# Tuning a minibinder against phytanoyl-CoA dioxygenase

The target was a phytanoyl-CoA dioxygenase from Alphaproteobacteria, possibly a single domain of the full protein. Its binding site consisted largely of loops, together with parts of strands and helices.

Target sequence: MTTSHVIDVRENGYAVIRGFLNADEVAELRRESEKVYAEGLRHHATYRDRNLYFEVIEDAGSGQRAVPQAHWFSWINPVFERYRRSQKIFEALAPLLGPDIKQVANQLHWKAPGGKYTYYRMHQDVRFRARPDLFSNLDRYSLNLGLALNRQDASNGALKVVPGHHRRGYLGLSEDGAIMTGALEQGAELKAVGIDPSEVVQLEMEPGDLAIWTLYTIHGSGPNTSDEPRILLIDNYVRAEDSPDRGEWAFRDGRSIPLGPEPEICKYEQLRERPGPFYEEESWTEEAAAQRAPATTG

The starting binder had 83 residues and three helices: MEELFRKLDEKYEKVVARIRRVAAAAGPEGGEYFEARLSIARKNFSEIRDIISRDPDVDSYDVSFLAGAVARELLSAILRRLR

Here is the predicted structure of the unmutated complex.
């Protein structure tokens, strides 16, 4: 693997490695993603068991359920578990992160077909990681990897990035608490921080192409108005020394490290007392009661 | 149309109730923060309601997706604060 993606990430805040997986490799992951989706559909509502998470929504019109995303399915799917710590992943990351690498996020995203409002506003992921007590050096040593499990382009809401603004620090984009509301076109928010909307790059990817971007890279996506789901595997990796108390090992001293049978509970501190399984909406009453228990739970 | 508004309003009330339960468990510290989260919830759900009113092509999946995303982001943020 060449080092051109290293230069691109540092200079532009993103890169695309074309043909990162071959056709057979991506077809296997695509089939496994269907199993993960089916597992999510077994749940009547958004479900959590430690870091394992299925967002489950009900279509108000039909009453049918959908799974927009799943987290940490590598705990229950051996093919994705091997992929997260594969030699190809190490070769892509080691020039940027070194030989000691943890994984902080493991996500599948199914952007459903036919919607006009299944989009993400322009944002920087660092807004969700601003915990200097847990993470350091996020501008350089934390990377998102997005593997295309099918073709991605403007018709199905492929990723959009704004090259070169990742060095400006956190700009406060979409701070009003949700990245899913507001205007479909992101021009006004970009202009407010001195960015011409013509700088936006729509990433076109074939199955098996890998996007890499930093936590400070401005990115978003349009809606999926096509007739098939857009399927994107997003994994976040960090240099291990910059995340001492969070994440799962992937590589230690360049050696692939399997996920343990009991992955760390790192999403919310409240989960240490009640790790699950539970349905999130139902558990909030129980969680509130548990947090009022005697100090020995604190 | 009426059904979409009803489903949206039900989701909104559940989100508000969940924010209030979390705020109660946290105690008096951060009261301004939780009131700001409630205000953001009202603003974002009002925007979704405006979408339903002005766009005859919006479907129930879009509404469910938007409402779910708003709920997830708001509740995730307040849970991280309770650390």
């Amino acid at each position: 693997m060449t080092t051109s993606h290293v230069i691109d990430v540092r200079e532009n805040g993103y890169a695309v490695i074309r043909g990162f997986l071959n056709a057979d490799e991506v077809a296997e992951l695509r089939r496994e993603s269907e199993k993960v989706y089916a597992e999510g559909l077994r749940h009547h509502a958004t479900y959590r068991d430690r870091n394992l998470y299925f967002e489950v929504i009900e279509d108000a019109g039909s009453g049918q359920r959908a799974v927009p995303q799943a987290h940490w399915f590598s705990w229950i799917n051996p093919v994705f578990e091997r992929y997260r710590r594969s030699q190809k992943i190490f070769e892509a990351l080691a020039p940027l992160l070194g030989p000691d690498i943890k994984q902080v996020a493991n996500q599948l995203h199914w952007k459903a077909p036919g919607g006009k409002y299944t989009y993400y506003r322009m944002h920087q992921d660092v807004r969700f990681r601003a915990r200097p007590d847990l993470f350091s050096n996020l501008d350089r040593y934390s990377l998102n990897l997005g593997l295309a499990l099918n073709r991605q382009d403007a018709s199905n809401g492929a990723l959009k990035v704004v090259p070169g603004h990742h060095r400006r620090g956190y700009l406060g984009l979409s701070e009003d608490g949700a990245i899913m509301t507001g205007a479909l076109e992101q021009g006004a928010e970009l202009k407010a921080v001195g960015i011409d909307p013509s700088e936006v790059v729509q990433l076109e990817m074939e199955p098996g192409d890998l996007a890499i971007w930093t936590l400070y890279t401005i990115h978003g996506s349009g809606p999926n108005t096509s007739d098939e789901p857009r399927i994107l595997l997003i994994d976040n990796y960090v240099r291990a020394e910059d995340s001492p108390d969070r994440g799962e090992w992937a590589f230690r001293d360049g050696r692939s490290i399997p996920l343990g049978p009991e992955p760390e509970i790192c999403k919310y501190e409240q989960l240490r007392e009640r790790p699950g399984p539970f349905y999130e909406e139902e558990s909030w009453t129980e969680e509130a009661a548990a947090q009022r228990a005697p100090a020995t739970t604190g | 149309m009426e059904e979409l508004f009803r489903k949206l309003d039900e989701k909104y009330e559940k989100v508000v109730a969940r924010i209030r339960r979390v705020a109660a468990a946290a105690g008096p510290e951060g009261g301004e923060y939780f009131e700001a989260r409630l205000s953001i919830a009202r603003k974002n759900f009002s925007e979704i309601r405006d979408i339903i009113s002005r766009d005859p092509d919006v479907d129930s999946y879009d509404v469910s997706f938007l409402a779910g995303a708003v709920a997830r982001e708001l509740l995730s943020a307040i849970l991280r604060r309770l650390r």

All structures and binding changes described here came from a computational model, and none was measured in an experiment.

At the start, the binder's third helix supplied most of the contacts, running from the target loop around Tyr117, past Met180, to Tyr268. Each variant was built on the best design so far and compared with it.

## Aspartate 62 to glutamate

Changing aspartate 62 to glutamate, early in helix 3, was predicted to boost binding. The aspartate had hydrogen bonded to the backbone of target Lys116 and Tyr117. Glutamate kept those bonds and added one to the backbone of Thr118, probably because its extra carbon carried the same charge farther into the loop. The replacement was kept.

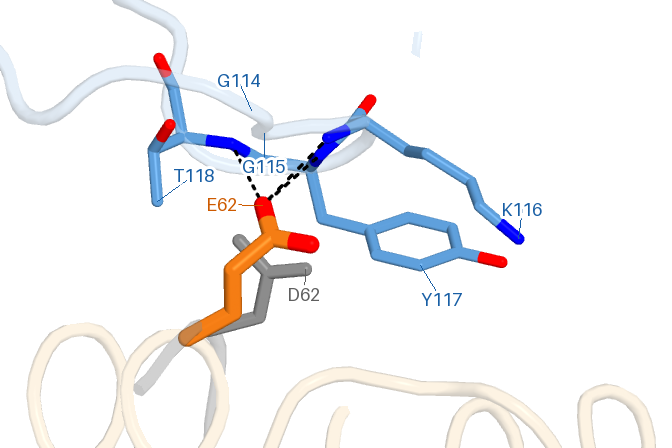
Aspartate 62 (gray) to glutamate (orange), with target residues Gly114 through Thr118 in blue. These views use one predicted model apiece and draw its polar contacts as dashes; the description keeps to bonds found in a majority of the models.

## Glutamate 62 to proline

The predicted effect of glutamate 62 to proline was strongly negative. The model could no longer place the binder reliably. Proline cannot make glutamate's side-chain hydrogen bonds to the target loop, and it may also have distorted the helix. Glu62 stayed.

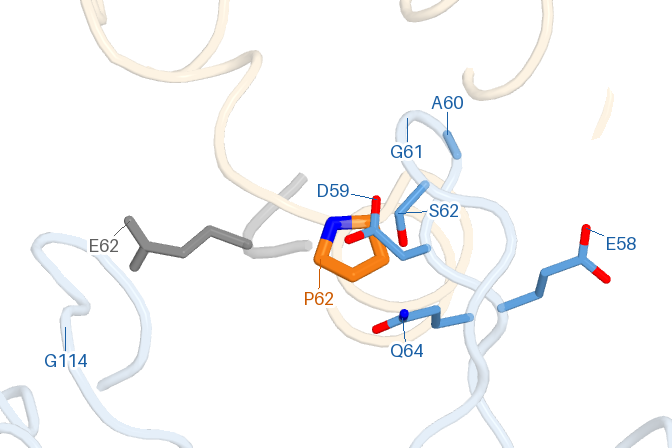
Glutamate 62 to proline, overlaid on the earlier pose, with target Glu58 through Ser62 and Gly114.

## Arginine 21 to glutamine, leucine 66 to isoleucine

A variant combining arginine 21 to glutamine with leucine 66 to isoleucine was expected to be a much weaker binder. Position 21, in helix 1, had little target contact either way. In helix 3, Leu66 had rested against target Tyr117, which isoleucine only grazed. The binder shifted, and helix 2 lost bonds to target Asp176, Ala178 and Thr181. Isoleucine's branch near the backbone may have fitted poorly, but neither replacement was tried alone. Both were dropped.

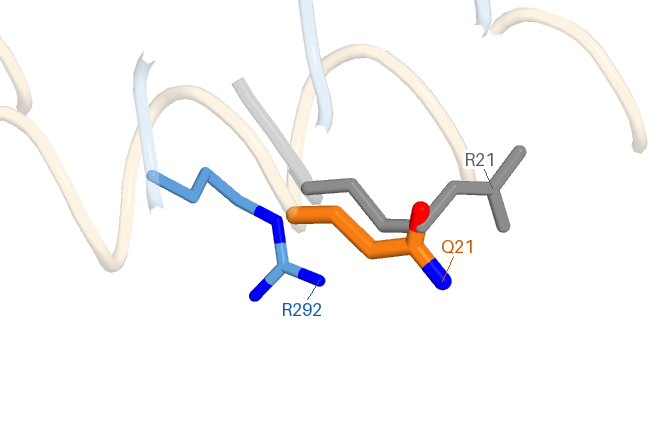
Arginine 21 to glutamine near target Arg292, with the old binder overlaid on the new pose.

## Aspartate 55 to proline, leucine 82 to serine

Two loop replacements, aspartate 55 to proline and leucine 82 to serine, were together predicted to be very harmful and were discarded. No dependable binding arrangement emerged. Asp55 had formed a salt bridge with target Lys116 and a hydrogen bond with Tyr117, neither available to a proline side chain. Leu82 had only brushed target Gln270, although it could have mattered to the binder's fold.

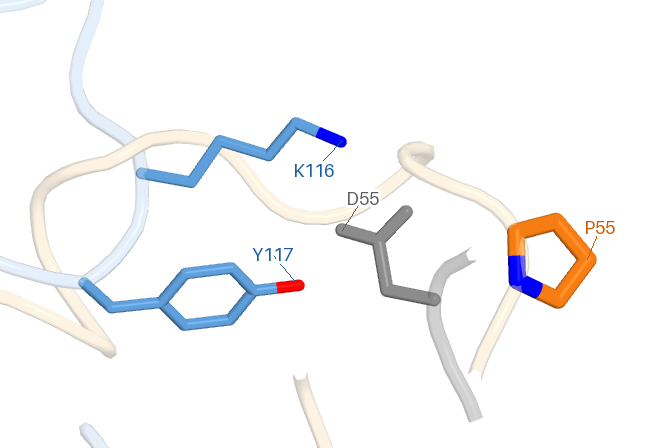
Aspartate 55 to proline, overlaid on the earlier pose, beside target Lys116 and Tyr117.

## Valine 22 to leucine

Valine 22 to leucine, in helix 1, made the design more likely to bind, by the model. Neither side chain touched the target consistently, and one contact gained elsewhere was matched by one lost, so the interface offered no clear explanation. Leucine may have fitted better among the binder's own helices. It was carried forward alongside Glu62.

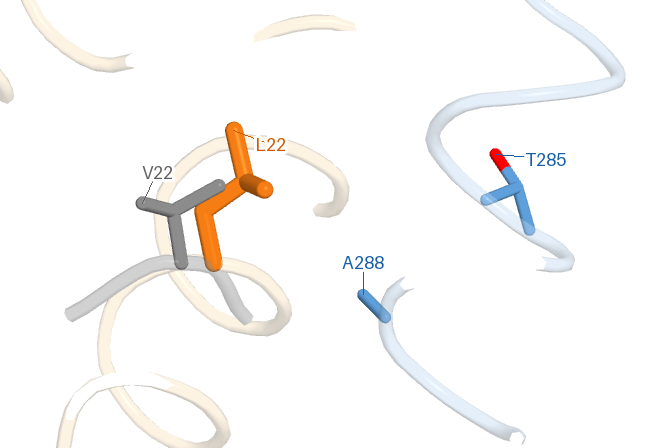
Valine 22 to leucine, with target Thr285 and Ala288.

## Serine 60 to valine, phenylalanine 65 to isoleucine

Pairing serine 60 to valine with phenylalanine 65 to isoleucine, both in helix 3, was predicted to diminish binding. Serine had hydrogen bonded to target Asp59 and the Gly61 backbone, whereas valine, lacking a hydroxyl, simply leaned on Asp59. Isoleucine kept phenylalanine's contacts with target Ile57 and Thr118 but missed Pro68 and Met180. Either loss could have been responsible, and the pair was dropped.

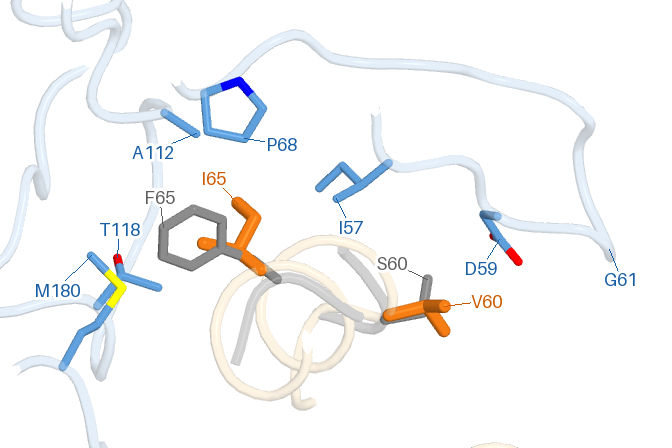
Serine 60 to valine and phenylalanine 65 to isoleucine, with target Ile57, Asp59, Pro68 and Met180.

## Glycine 68 to histidine

Glycine 68 to histidine, midway along helix 3, had a strongly negative predicted effect. Where glycine had made no lasting contact, histidine hydrogen bonded to target Glu55 and lay against Ile57. However, binder Lys11 lost its salt bridge to target Glu281, and binder Asn44 and Ser60 lost bonds to the target backbone. Making room for the ring may have cost more than it gained, and the variant was set aside.

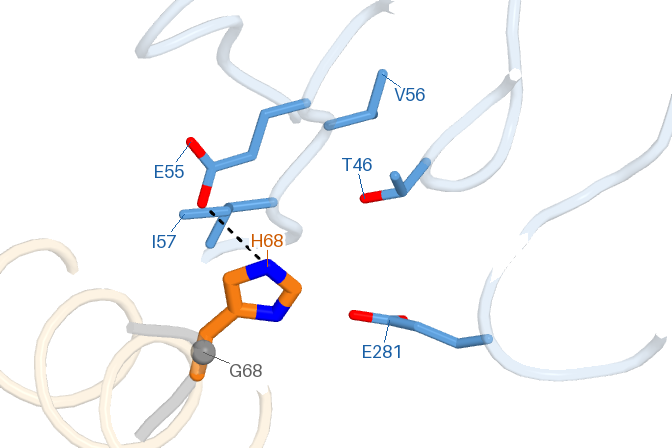
Glycine 68 to histidine, with target Thr46, Glu55, Ile57 and Glu281.

## Glutamate 47 to arginine

Reversing a charge in helix 2, glutamate 47 to arginine, left the design far less likely to bind, by the model. Glutamate had hydrogen bonded to the backbone of target Gly182, while the variant found no convincing position on the target. A longer, positive side chain plausibly suited this spot poorly. Glu47 remained.

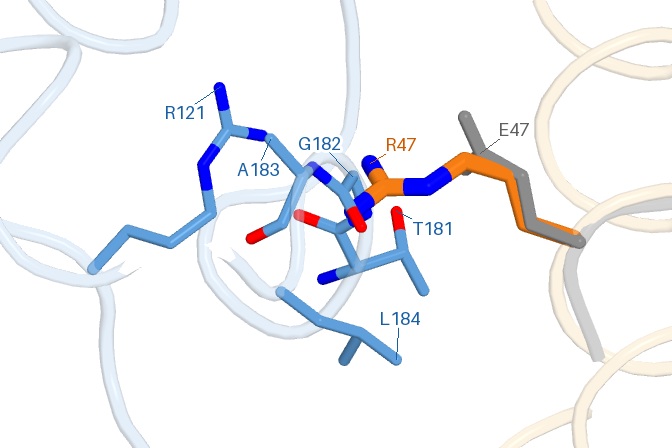
Glutamate 47 to arginine, overlaid on the earlier pose, with target Arg121 and Thr181 through Leu184.

## Leucine 4 to valine, glutamate 62 to histidine

Leucine 4 to valine with glutamate 62 to histidine was predicted to be harmless, with no clear gain. In helix 1, valine settled against target Ala60, which leucine had only skimmed. Histidine gave up glutamate's backbone bonds for one to target Pro113, while still touching Gly115 and Thr118. The loop seemed to accept another polar partner, though valine could have masked a cost. The best design so far was unchanged.

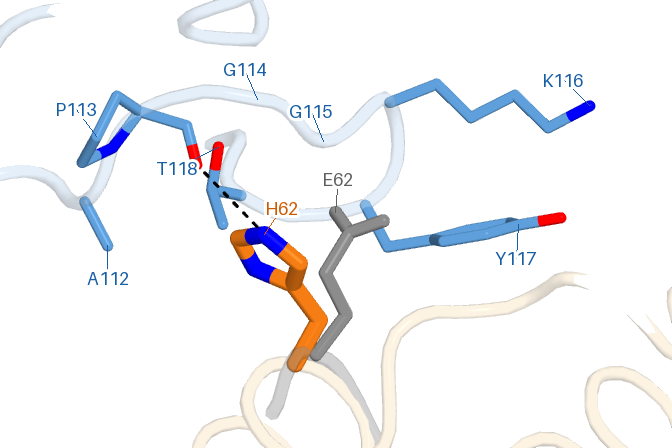
Glutamate 62 to histidine, with target Ala112 through Thr118.

## Aspartate 55 to isoleucine, leucine 82 to serine

With aspartate 55 to isoleucine and leucine 82 to serine, the design was expected to be a far weaker binder. The model gave no trustworthy complex, and the pair was rejected. Like proline, isoleucine could not reproduce aspartate's polar bonds to target Lys116 and Tyr117. Both variants at position 55 also carried Ser82, however, so the blame could not be assigned.

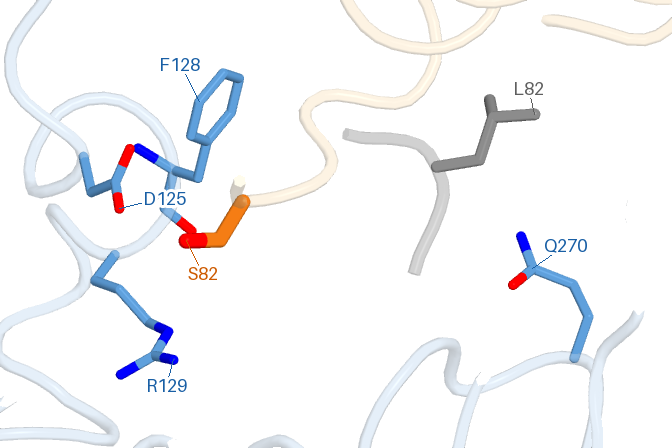
Leucine 82 to serine, overlaid on the earlier pose, with target Phe128, Arg129 and Gln270.

## Glutamate 47 to arginine, valine 70 to threonine

Combining glutamate 47 to arginine with valine 70 to threonine was predicted to diminish binding sharply. The original residues had touched target Gly182 and Ala178, respectively. The binder now sat differently, with Arg47 forming salt bridges to target Asp8 and Glu11, and Thr70 lightly touching the same N-terminal stretch. New salt bridges evidently did not make up for the lost arrangement, and neither replacement was kept.

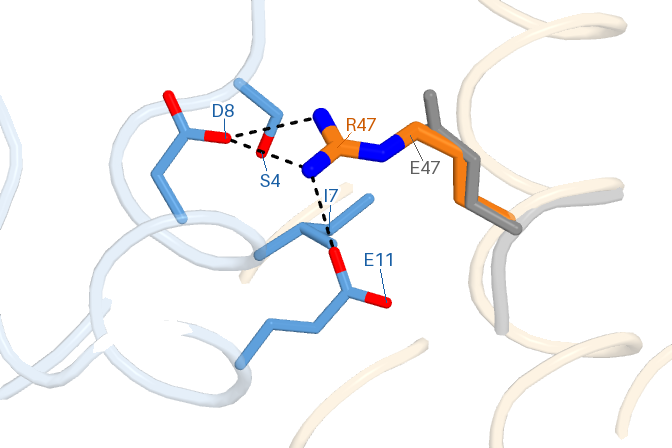
Glutamate 47 to arginine near target Ile7, Asp8 and Glu11, with the old binder overlaid on the new pose.

## Leucine 4 to phenylalanine

Leucine 4 to phenylalanine was predicted to be very harmful. The binder's placement became uncertain, which leucine's faint contact with target Ala60 did little to explain. Since the smaller valine had been tolerated in a pair, the bulky ring may have crowded its surroundings. Leu4 stayed.

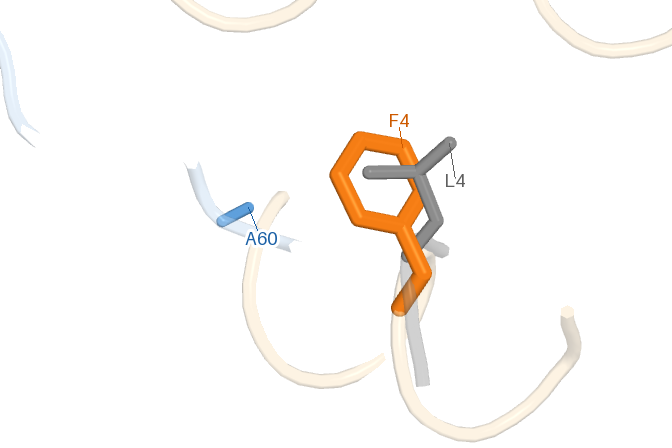
Leucine 4 to phenylalanine, overlaid on the earlier pose, near target Ala60.

## Leucine 22 to methionine

By the model, leucine 22 to methionine made binding much less likely. No reliable complex was found, even though leucine had had no stable target contact to lose. Leucine's advantage over both the shorter valine and the flexible methionine suggested a need for a particular shape within the binder, and it was retained.

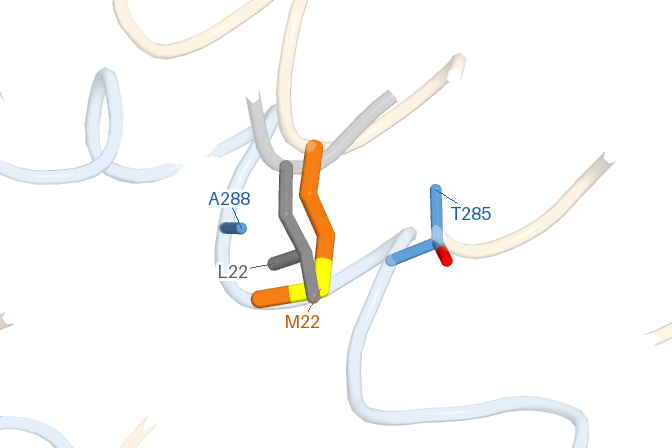
Leucine 22 to methionine, with target Thr285 and Ala288.

## Glutamate 62 to aspartate, serine 76 to alanine

The predicted effect of glutamate 62 to aspartate plus serine 76 to alanine was strongly negative. The shorter acid touched target Tyr117 but lost the hydrogen bonds to that loop's backbone. Alanine touched target Tyr268 but could not hydrogen bond to it as serine had. Helix 3 thus appeared to loosen toward both ends at once, and the variant was dropped.

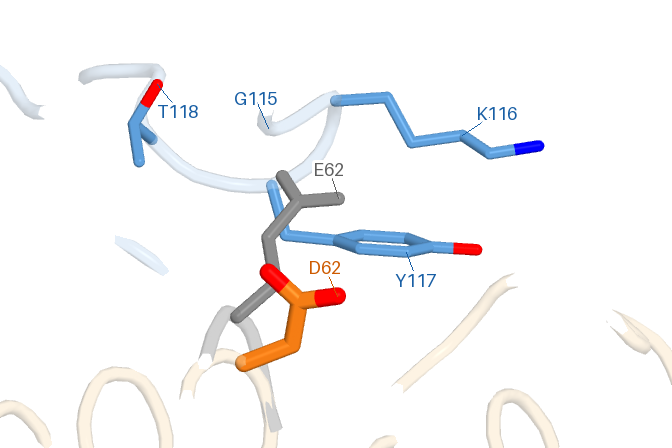
Glutamate 62 to aspartate, with target Gly115 through Thr118.

## Glycine 68 to histidine, serine 76 to aspartate

Glycine 68 to histidine together with serine 76 to aspartate was predicted to be helpful. Unlike glycine, histidine hydrogen bonded to target Glu55 and Glu281 and rested on Ile57. Aspartate preserved serine's hydrogen bond to target Tyr268, and the losses seen with histidine alone did not recur.

Only Asp76 separated this variant from the earlier His68 one, so it made the difference in that setting, perhaps because its charge suited nearby target Lys267. Whether it would have helped without histidine was untested. Both replacements were carried forward.

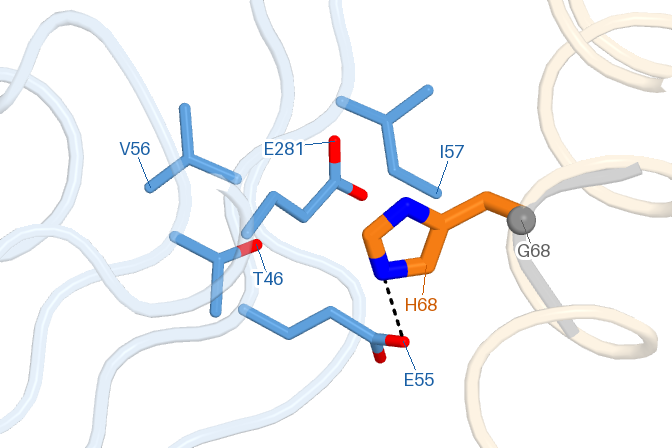
Glycine 68 to histidine in the paired variant, with target Thr46, Glu55, Ile57 and Glu281.

## Valine 58 to isoleucine, arginine 83 to tyrosine

A much weaker binder was expected from valine 58 to isoleucine with arginine 83 to tyrosine. Loop position 58 touched target Tyr117 either way. At the binder's C-terminus, tyrosine traded arginine's salt bridge with target Asp133 for packing against Tyr268. Binder Asn44, Ser60 and Glu62 also lost hydrogen bonds, suggesting a wider disturbance that could not be traced to one replacement. Both were discarded.

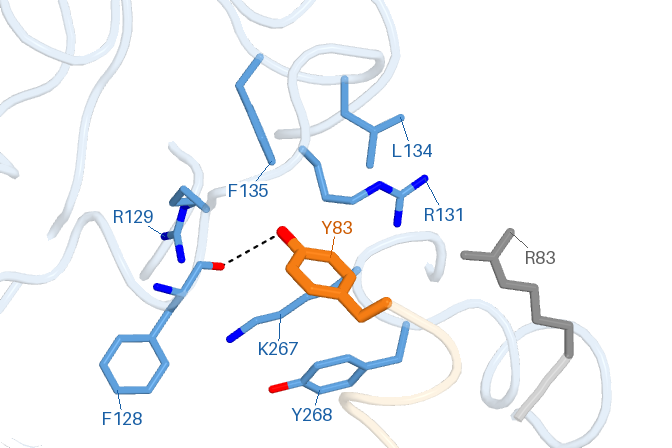
Arginine 83 to tyrosine near target Arg131, Lys267 and Tyr268, with the old binder overlaid on the new pose.

## Tyrosine 12 to glutamate, arginine 21 to histidine

Tyrosine 12 to glutamate and arginine 21 to histidine, both in helix 1, had a positive predicted effect. Position 12 made no persistent target contact before or after. Arginine had merely brushed target Glu286, whereas histidine lay against Glu287 and hydrogen bonded to Gln291. Elsewhere, binder Leu79 gained contact with target Gln270, while binder Phe65 and Val70 lost some packing. The compact polar ring offered a plausible explanation, but Glu12 could also have contributed. Both were kept.

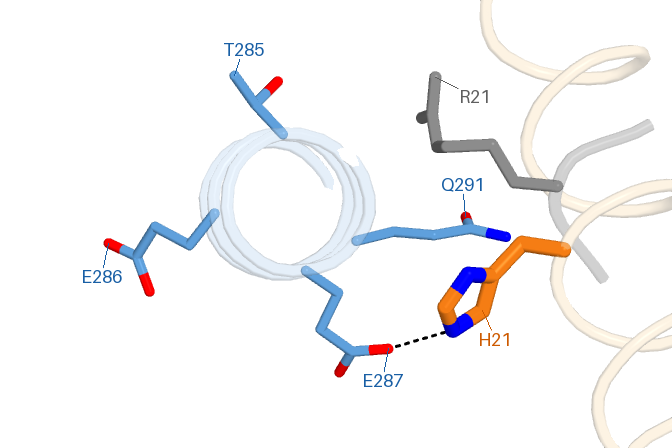
Arginine 21 to histidine, with target Glu286, Glu287 and Gln291.

## The final design

That last variant was the best overall and was expected to be a much stronger binder than the start. It carried the new residues Glu12, His21, Leu22, Glu62, His68 and Asp76.

Final sequence: MEELFRKLDEKEEKVVARIRHLAAAAGPEGGEYFEARLSIARKNFSEIRDIISRDPDVDSYEVSFLAHAVARELLDAILRRLR

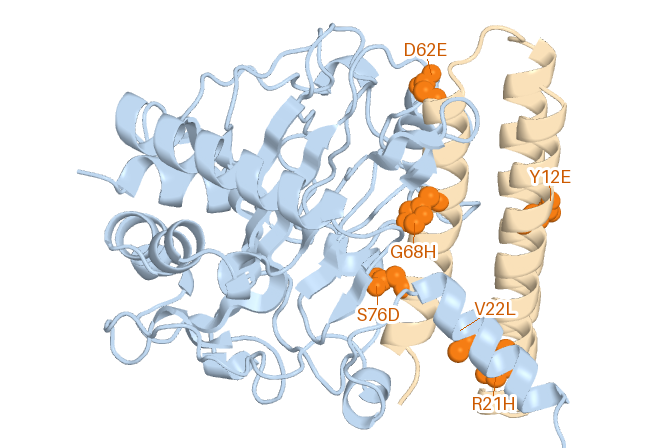
The final complex, with the target pale blue, the binder pale orange and the changed side chains as orange spheres.

## What this target wants from a binder

The predictions favored an interface carried by helix 3, with polar anchors toward both ends. Position 62 suited a side chain able to bond to the backbone of the target's Tyr117 loop and reach Thr118: glutamate beat aspartate, and histidine was tolerated in a pair. Binder Asp76 bonded to target Tyr268 and, in the final model, Lys267. Along the same helix, the favored design kept a hydroxyl at 60, aromatic rings at 61 and 65, and leucine at 66. Its Arg72 and Glu73, never varied, paired with target Glu55 and Arg127.

Outside that helix, the predictions favored an acid at binder position 47, leucine at 22, and His21 together with Glu12. They argued against Pro62, Arg47, Phe4, Met22, and His68 without Asp76. Paired replacements also suggested, less conclusively, preserving binder Asp55, Leu82 and Arg83, and avoiding new contacts that come at the expense of existing hydrogen bonds and salt bridges.